# A minibinder for a Flavobacterium TNase-like protein

The binder covers a surface of two parts on its target, a TNase-like domain-containing protein from Flavobacterium. One part is helical and rich in aromatic and aliphatic side chains, and the other is a polar loop carrying both positive and negative charge.

The target sequence, which may represent a single domain, is: MKKIIITLIFVLFSAKSIAQDQYKGKVVKILENNVILIKDKKNKLHKVYLAGVKTPSIKQLFYKETNEFLSKEYLNLEVLVRVNSRESNKVYAWLMYGDNKSVYEDLIANGLAWINEKQLRNGFVDQIQYYAKTDKKGIWSLEDKNNPALNNVK

The starting binder, 70 residues long, is: MLMSNDGHYYWFDEKTKKVYLSGTLGEPFPLEEALALMRKRLSRIKDEKEKRDYAEFIERFKREVEEKLQ

Predicted starting complex, target first:
Amino acid sequence: MKKIIITLIFVLFSAKSIAQDQYKGKVVKILENNVILIKDKKNKLHKVYLAGVKTPSIKQLFYKETNEFLSKEYLNLEVLVRVNSRESNKVYAWLMYGDNKSVYEDLIANGLAWINEKQLRNGFVDQIQYYAKTDKKGIWSLEDKNNPALNNVK
Amino acid sequence: MLMSNDGHYYWFDEKTKKVYLSGTLGEPFPLEEALALMRKRLSRIKDEKEKRDYAEFIERFKREVEEKLQ
């Protein structure tokens, strides 16, 4: 009896972990700076929100630059999509590519996005953002009053 | 924190004695495991200049971490 119960719990947990929401697909469109359209291997379209980061909105400085970067670097690129969360009608995902490269690291390192602390909290990503700030990359070249990362406090 | 020429980031946390590297969501590794992952990546680099640059980066990173462990 106990062995069967333990085995069933282990199997269910393992199946859940193995069935973690991830898939390979191609970036086919940048809808907004944090909203990406992915086509999977079955030609199904997925709208995903970039996990771990916030990006300049259309009314903020560096909106165009972030959009141009995303388009230049990732349009038509095959990515591994790892679903982080589903909230209302939004799917938040990590986009990973190549040999251990991540979209969120690229954006933060270039000062084209900043950490979304509700989804990404660790010392490693803090260090990436610290160096972007120190090197005055992207939004960190701006005066504080014009910096999207510092003007989202409400 | 150190960055390779092709934009990978590596950080040694002196408090925990763990290494963090690009392509993770903040998963820490012991130094030897991190070095093994880096050498595995090295073996996949086809461009000779990039391969040499990354090999030199691995040795620099290893040296810097070992100095902090003393």

All structures and binding outcomes here come from computation, not measurement.

The helical surface includes the target's Glu105, Asp106, Ala109, Phe124, Gln127, Ile128 and Tyr131, while the loop includes its Asp99, Asn100 and Lys101. The binder meets them with three strands, adjoining loops and a helix. Each round mutates the current lead, the best design so far, and is compared with it. Mutations are carried forward only when they produce a new lead.

## The binder's helix and the target's Asp99

Round 1 makes p.Arg44Gln in the binder's helix, where arginine forms a salt bridge with the target's Asp99. The mutation is expected to hurt binding, and the variant cannot be placed reliably on the target. Glutamine is shorter and neutral, so the lost charge pairing is a likely cause.

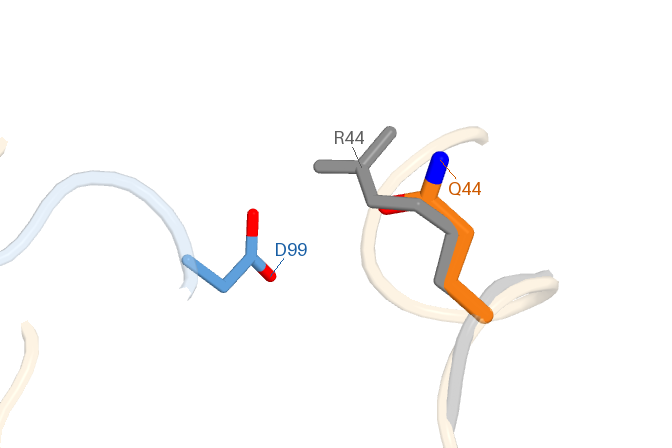
The p.Arg44Gln site near Asp99, with the old side chain gray, the new one orange and target residues blue. Each close-up shows one of several predicted models, with close polar atoms joined by dashes; some don't hold up in repeat predictions, and the text doesn't count them.

Round 2 combines p.Gly26Glu and p.Arg41Asp. The binder's Gly26, in a loop, grazes the target's Asn122, while its helical Arg41 lies against Asp99 and forms a second salt bridge. Together these are expected to hurt, and the binding position becomes uncertain. Aspartate at position 41 could repel Asp99, though the new glutamate may contribute too.

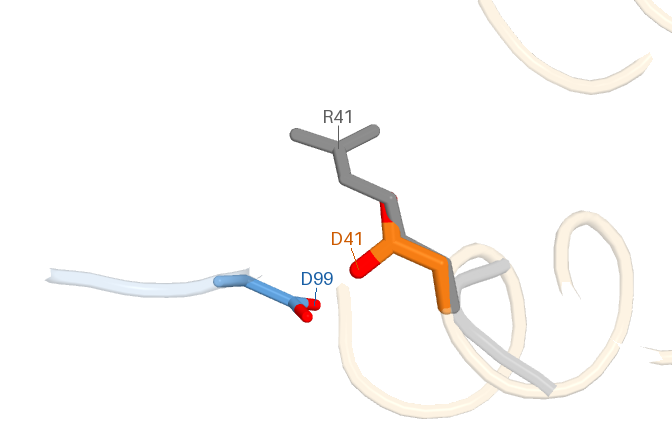
The p.Arg41Asp mutation beside the target's Asp99, overlaid on the earlier pose.

## The first strand and the loop beside the target's Lys101

Round 3 brings p.Met1Ser to the binder's first strand, where methionine rests on the target's Phe124, Gln127, Ile128 and Tyr131. It is expected to help, and the variant becomes the current lead. Serine only brushes Tyr131, but the binder shifts: its Leu2 now meets Tyr131, its Asp6 forms a salt bridge with Lys101, and its His8 settles against Asp99. Its His8, Tyr9 and Trp11 lose contact with the target's Asn100, Phe124 and Gly123, respectively. The smaller residue may permit a better overall fit.

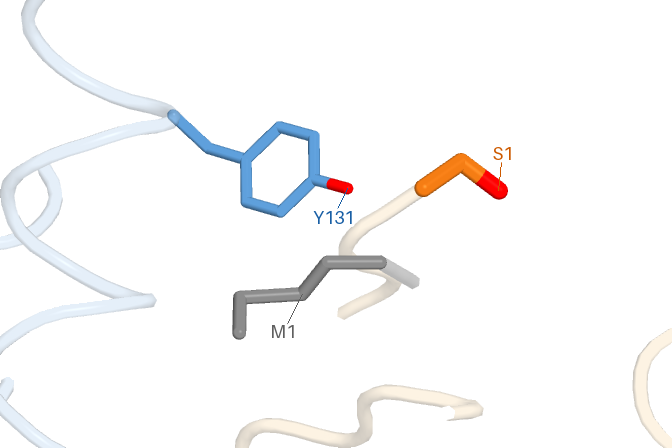
The p.Met1Ser mutation near the target's Tyr131, with the old binder overlaid on the new pose.

In round 4, p.Leu2Ile accompanies p.Leu21Asn. The binder's Leu2 leans on the target's Tyr131, and its Leu21, in the third strand, hardly reaches Phe124. The pair is expected to hurt badly, and no dependable bound model emerges. Isoleucine's branching may fit poorly, or asparagine may unsettle the strand; the effects cannot be separated.

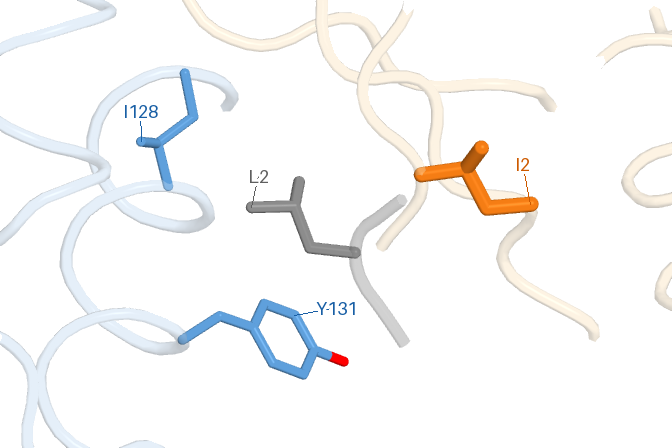
The p.Leu2Ile mutation near the target's Ile128 and Tyr131, overlaid on the earlier pose.

Round 5 tests p.Asp6Ser. This loop aspartate holds the target's Lys101 through a backbone hydrogen bond and a salt bridge. Serine is expected to hurt here, and it keeps only a glancing contact with Lys101. The binder shifts, gaining a backbone hydrogen bond from its Gly23 to Glu105 and a contact from its Arg41 to Asn100. However, its His8 loses both packing and hydrogen bonding with Asp99, and its Tyr9 leaves Ile128. In this background, the losses apparently outweigh the gains.

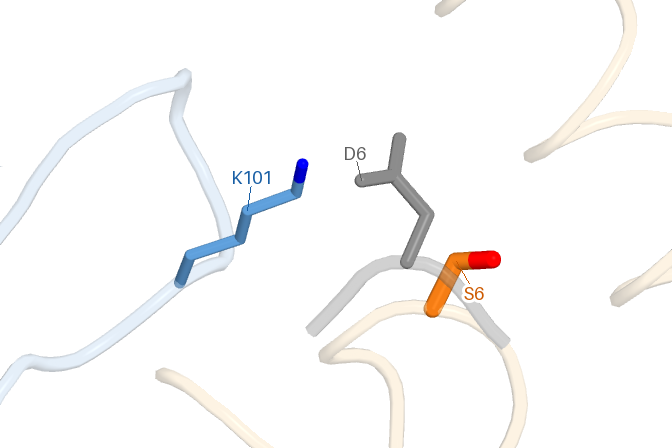
The p.Asp6Ser mutation beside the target's Lys101.

Round 6 pairs p.Leu2Thr with p.His8Ala. The binder's Leu2 touches the target's Tyr131, while its His8, in the second strand, hydrogen-bonds to the Asp99 backbone and lies against Asp99 and Lys101. This combination is expected to hurt severely, leaving the placement unresolved. Threonine offers less hydrophobic surface and alanine has no hydrogen-bonding side chain, so either could be responsible.

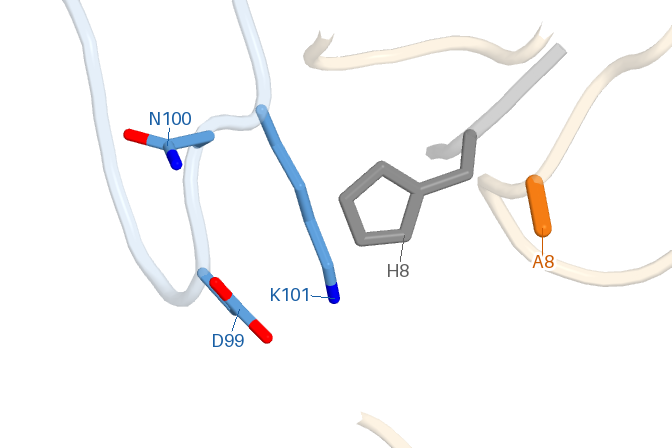
The p.His8Ala mutation near the target's Asp99, Asn100 and Lys101, overlaid on the earlier pose.

Round 7 changes the leucine facing the target's Tyr131 on its own, with p.Leu2Lys. Lysine is expected to hurt greatly, and the modelled complex is unreliable. A charged, flexible side chain probably suits this hydrophobic patch poorly.

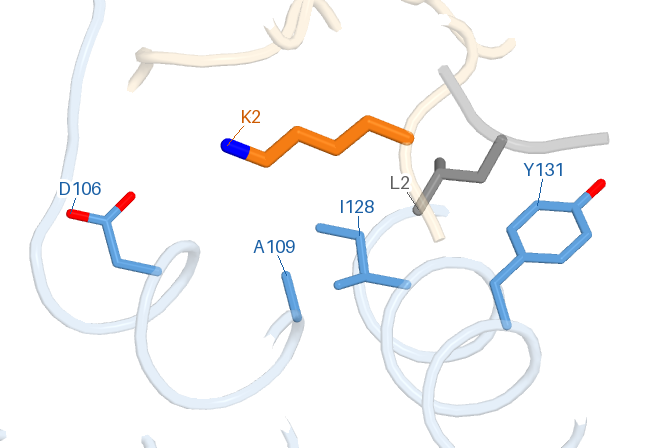
The p.Leu2Lys mutation with the target's Asp106, Ala109, Ile128 and Tyr131.

Round 8 joins p.Leu2Arg to p.Asp6Gln, replacing the binder's contact with Tyr131 and its hydrogen-bonded, salt-bridged partner for Lys101. The two are expected to hurt, and no convincing binding position is found. Charge at position 2 may again be unwelcome, but glutamine also removes the charge that pairs with Lys101.

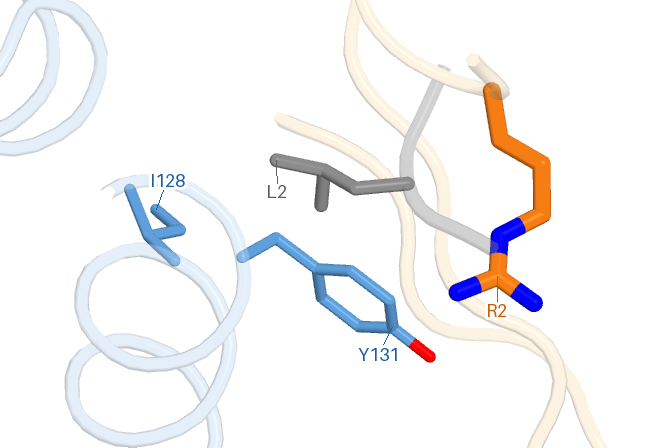
The p.Leu2Arg mutation near the target's Ile128 and Tyr131, overlaid on the earlier pose.

## The sheet and its adjoining loops

Round 9 makes p.Leu21Ala in the binder's third strand, where leucine only skims the target's Phe124. This is expected to help greatly, and the current lead now carries Ser1 and Ala21. Alanine skims Phe124 just as lightly, and the binder's Ser22 loses its packing on that ring. The contacts do not explain so large a gain.

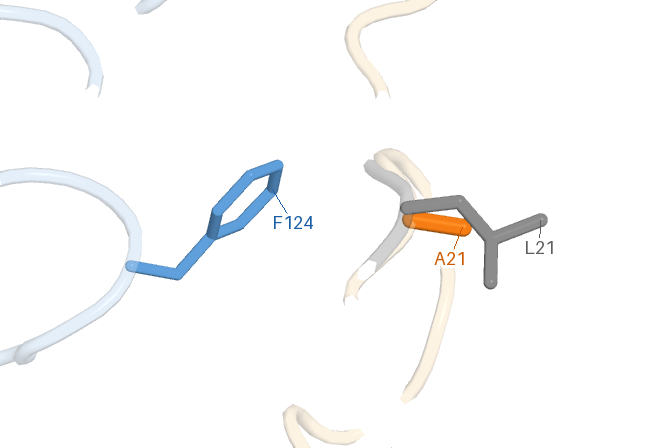
The p.Leu21Ala mutation near the target's Phe124.

Round 10 introduces p.Gly23Arg at a binder loop residue in faint contact with the target's Asn100. It is expected to hurt substantially, with no trustworthy placement. Arginine may be too bulky, or the loop may need the backbone angles that glycine allows.

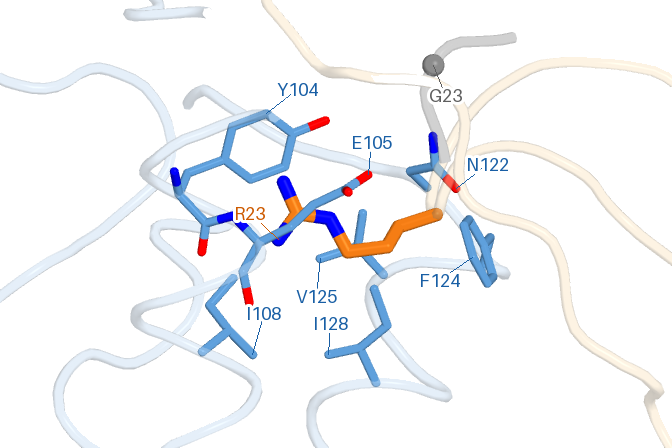
The p.Gly23Arg mutation near the target's Tyr104, Glu105, Ile108 and Phe124, overlaid on the earlier pose.

Round 11 combines p.Leu2Tyr and p.Tyr20Ala. The binder's Leu2 now rests on both Ile128 and Tyr131 of the target, and its Tyr20, in the third strand, rests on Phe124. The double mutation is expected to hurt badly, and the bound arrangement is uncertain. Losing the ring at position 20 could uncover Phe124, while the added hydroxyl at position 2 could fit poorly.

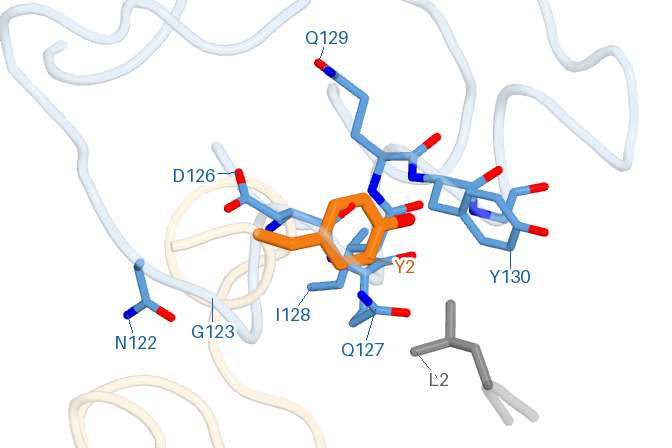
The p.Leu2Tyr mutation near the target's Gln127, Ile128 and Tyr131, overlaid on the earlier pose.

Round 12 places p.Tyr9Leu in the binder's second strand. Tyrosine contacts the target's Glu105, Asp106, Ala109 and Ile128, and hydrogen-bonds to Asp106. Leucine is expected to hurt a great deal, and the variant finds no reliable position. This mixed site probably needs both a broad ring and a polar tip, and leucine has neither.

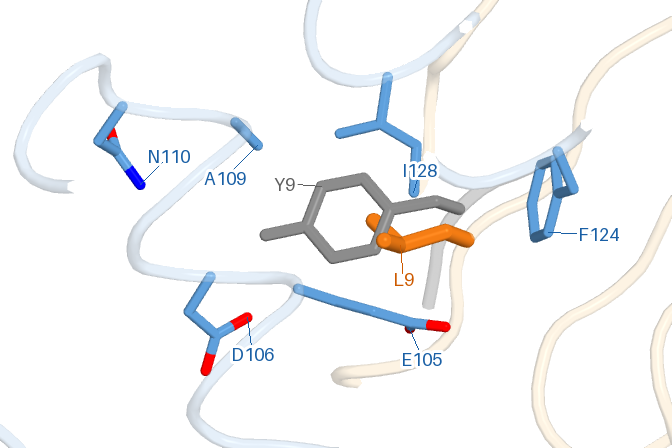
The p.Tyr9Leu mutation near the target's Glu105, Asp106, Ala109 and Ile128, overlaid on the earlier pose.

In round 13, p.Gly7Met alters a binder loop glycine that lightly touches the target's Tyr97, Lys101, Glu105 and Asp106. Methionine is expected to hurt severely, leaving the complex poorly defined. With so many neighbors, there may be no room for a long side chain.

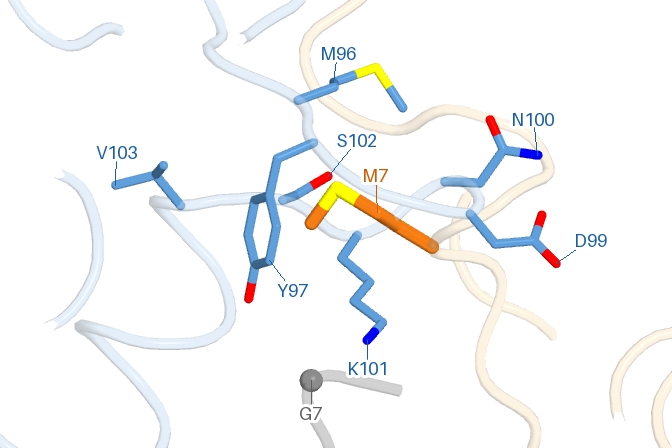
The p.Gly7Met mutation near the target's Tyr97, Asp99 and Lys101, overlaid on the earlier pose.

## Around the target's Phe124, Ile128 and Tyr131

Round 14 makes p.Leu2Phe and p.Asp6Ser. The binder's Leu2 lies on Ile128 and Tyr131, and its Asp6 has a backbone hydrogen bond and a salt bridge to Lys101. The pair is expected to help, and both mutations enter the current lead. Phenylalanine keeps both hydrophobic contacts, and serine keeps the backbone bond without the salt bridge. The binder's Ser22 regains Phe124 but loses a hydrogen bond to Glu105. The larger ring may cover the patch better, yet neither mutation can be credited alone: serine's unfavorable result in round 5 comes from a different background.

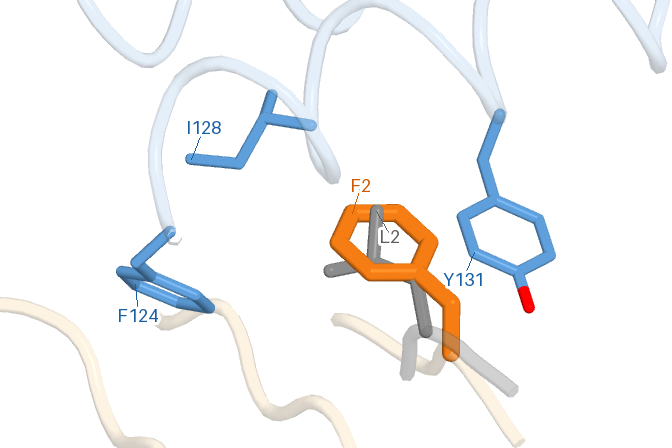
The p.Leu2Phe mutation with the target's Phe124, Ile128 and Tyr131.

Round 15 applies p.Phe2Ala to the ring that covers the target's Ile128 and Tyr131. The mutation is expected to hurt greatly, and the binder can no longer be placed with confidence. A methyl group is probably too small to span these residues.

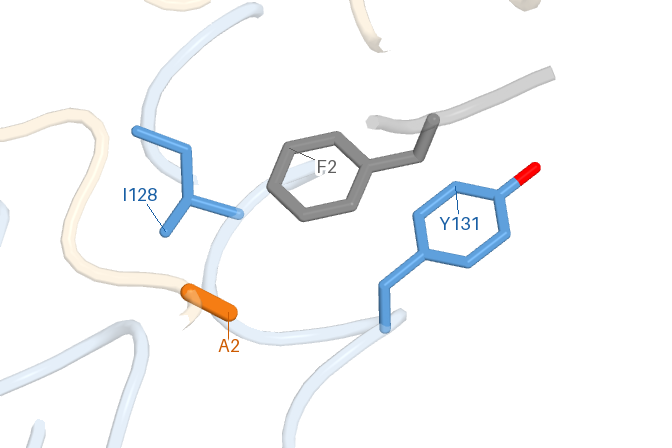
The p.Phe2Ala mutation near the target's Ile128 and Tyr131, overlaid on the earlier pose.

Round 16 tries p.Ser22Leu at the binder loop serine that sits against the target's Phe124. Leucine is expected to hurt badly, and the pose is unresolved. Although hydrophobic groups often suit an aromatic neighbor, this one may crowd the site.

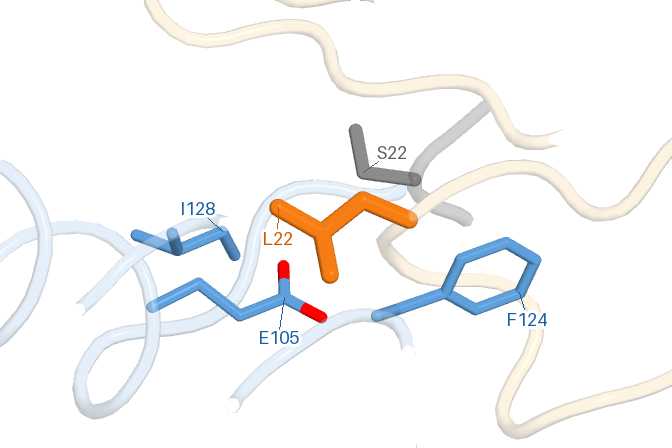
The p.Ser22Leu mutation near the target's Glu105, Phe124 and Ile128, overlaid on the earlier pose.

Round 17 replaces the same serine beside Phe124 through p.Ser22Val. Valine is also expected to hurt severely, with no dependable bound model. Both replacements add bulk and remove a hydroxyl, suggesting a need for small size, polarity or both.

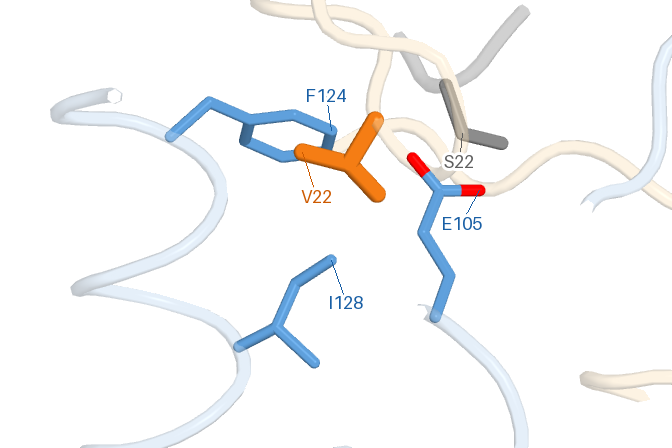
The p.Ser22Val mutation near the target's Glu105, Phe124 and Ile128, overlaid on the earlier pose.

Round 18 makes p.Trp11Met in the binder's second strand, where tryptophan lies on the target's Phe124 and Gln127. It is expected to hurt. Methionine keeps Gln127 and reaches Tyr131 but leaves Phe124, which gains contact with the binder's Tyr9 and loses it with Ser22. A narrow chain probably covers Phe124 less well than the broad indole.

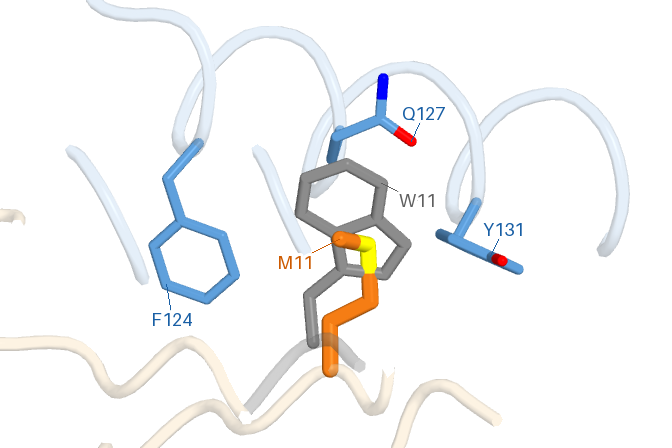
The p.Trp11Met mutation with the target's Phe124, Gln127 and Tyr131.

## The whole interface

The best design is that of round 14, carrying p.Met1Ser, p.Leu2Phe, p.Asp6Ser and p.Leu21Ala. It is predicted to bind far better than the starting design, and its interface is modelled with confidence.

Its sequence is: SFMSNSGHYYWFDEKTKKVYASGTLGEPFPLEEALALMRKRLSRIKDEKEKRDYAEFIERFKREVEEKLQ

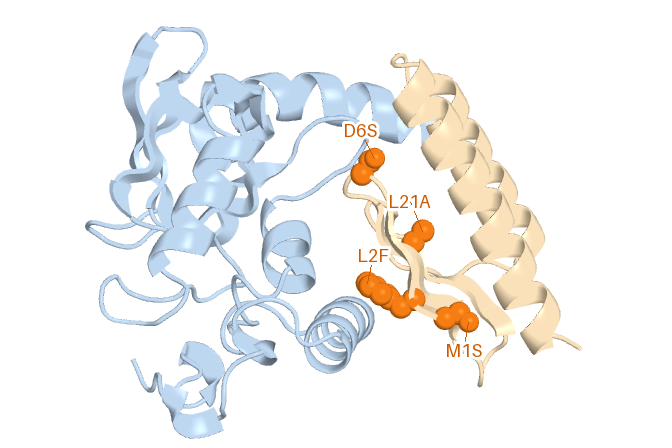
The final complex, with the target pale blue, the binder pale orange and side chains that differ from the start as orange spheres.

On the target's helices, the predictions favor broad rings: the binder's Phe2 over Ile128 and Tyr131, Trp11 over Phe124 and Gln127, and Tyr9 across Glu105, Ala109 and Ile128 with a hydrogen bond to Asp106. The binder's Tyr20 also covers Phe124, though it is never mutated alone.

At the target's loop, they favor polar partners: the binder's Arg44 pairs with Asp99, and its His8, also never mutated alone, hydrogen-bonds to that residue's backbone. Binder position 6 bonds to Lys101 through the backbone, and whether it needs a charge appears to depend on the rest of the design.

Around these contacts, the predictions favor small binder residues: serine at 1 and 22, alanine at 21, and glycine at 7 and 23. They argue against a positively charged or tiny side chain at position 2, loss of the rings at 9 and 11, loss of the charge at 44, and added bulk at 7, 22 and 23.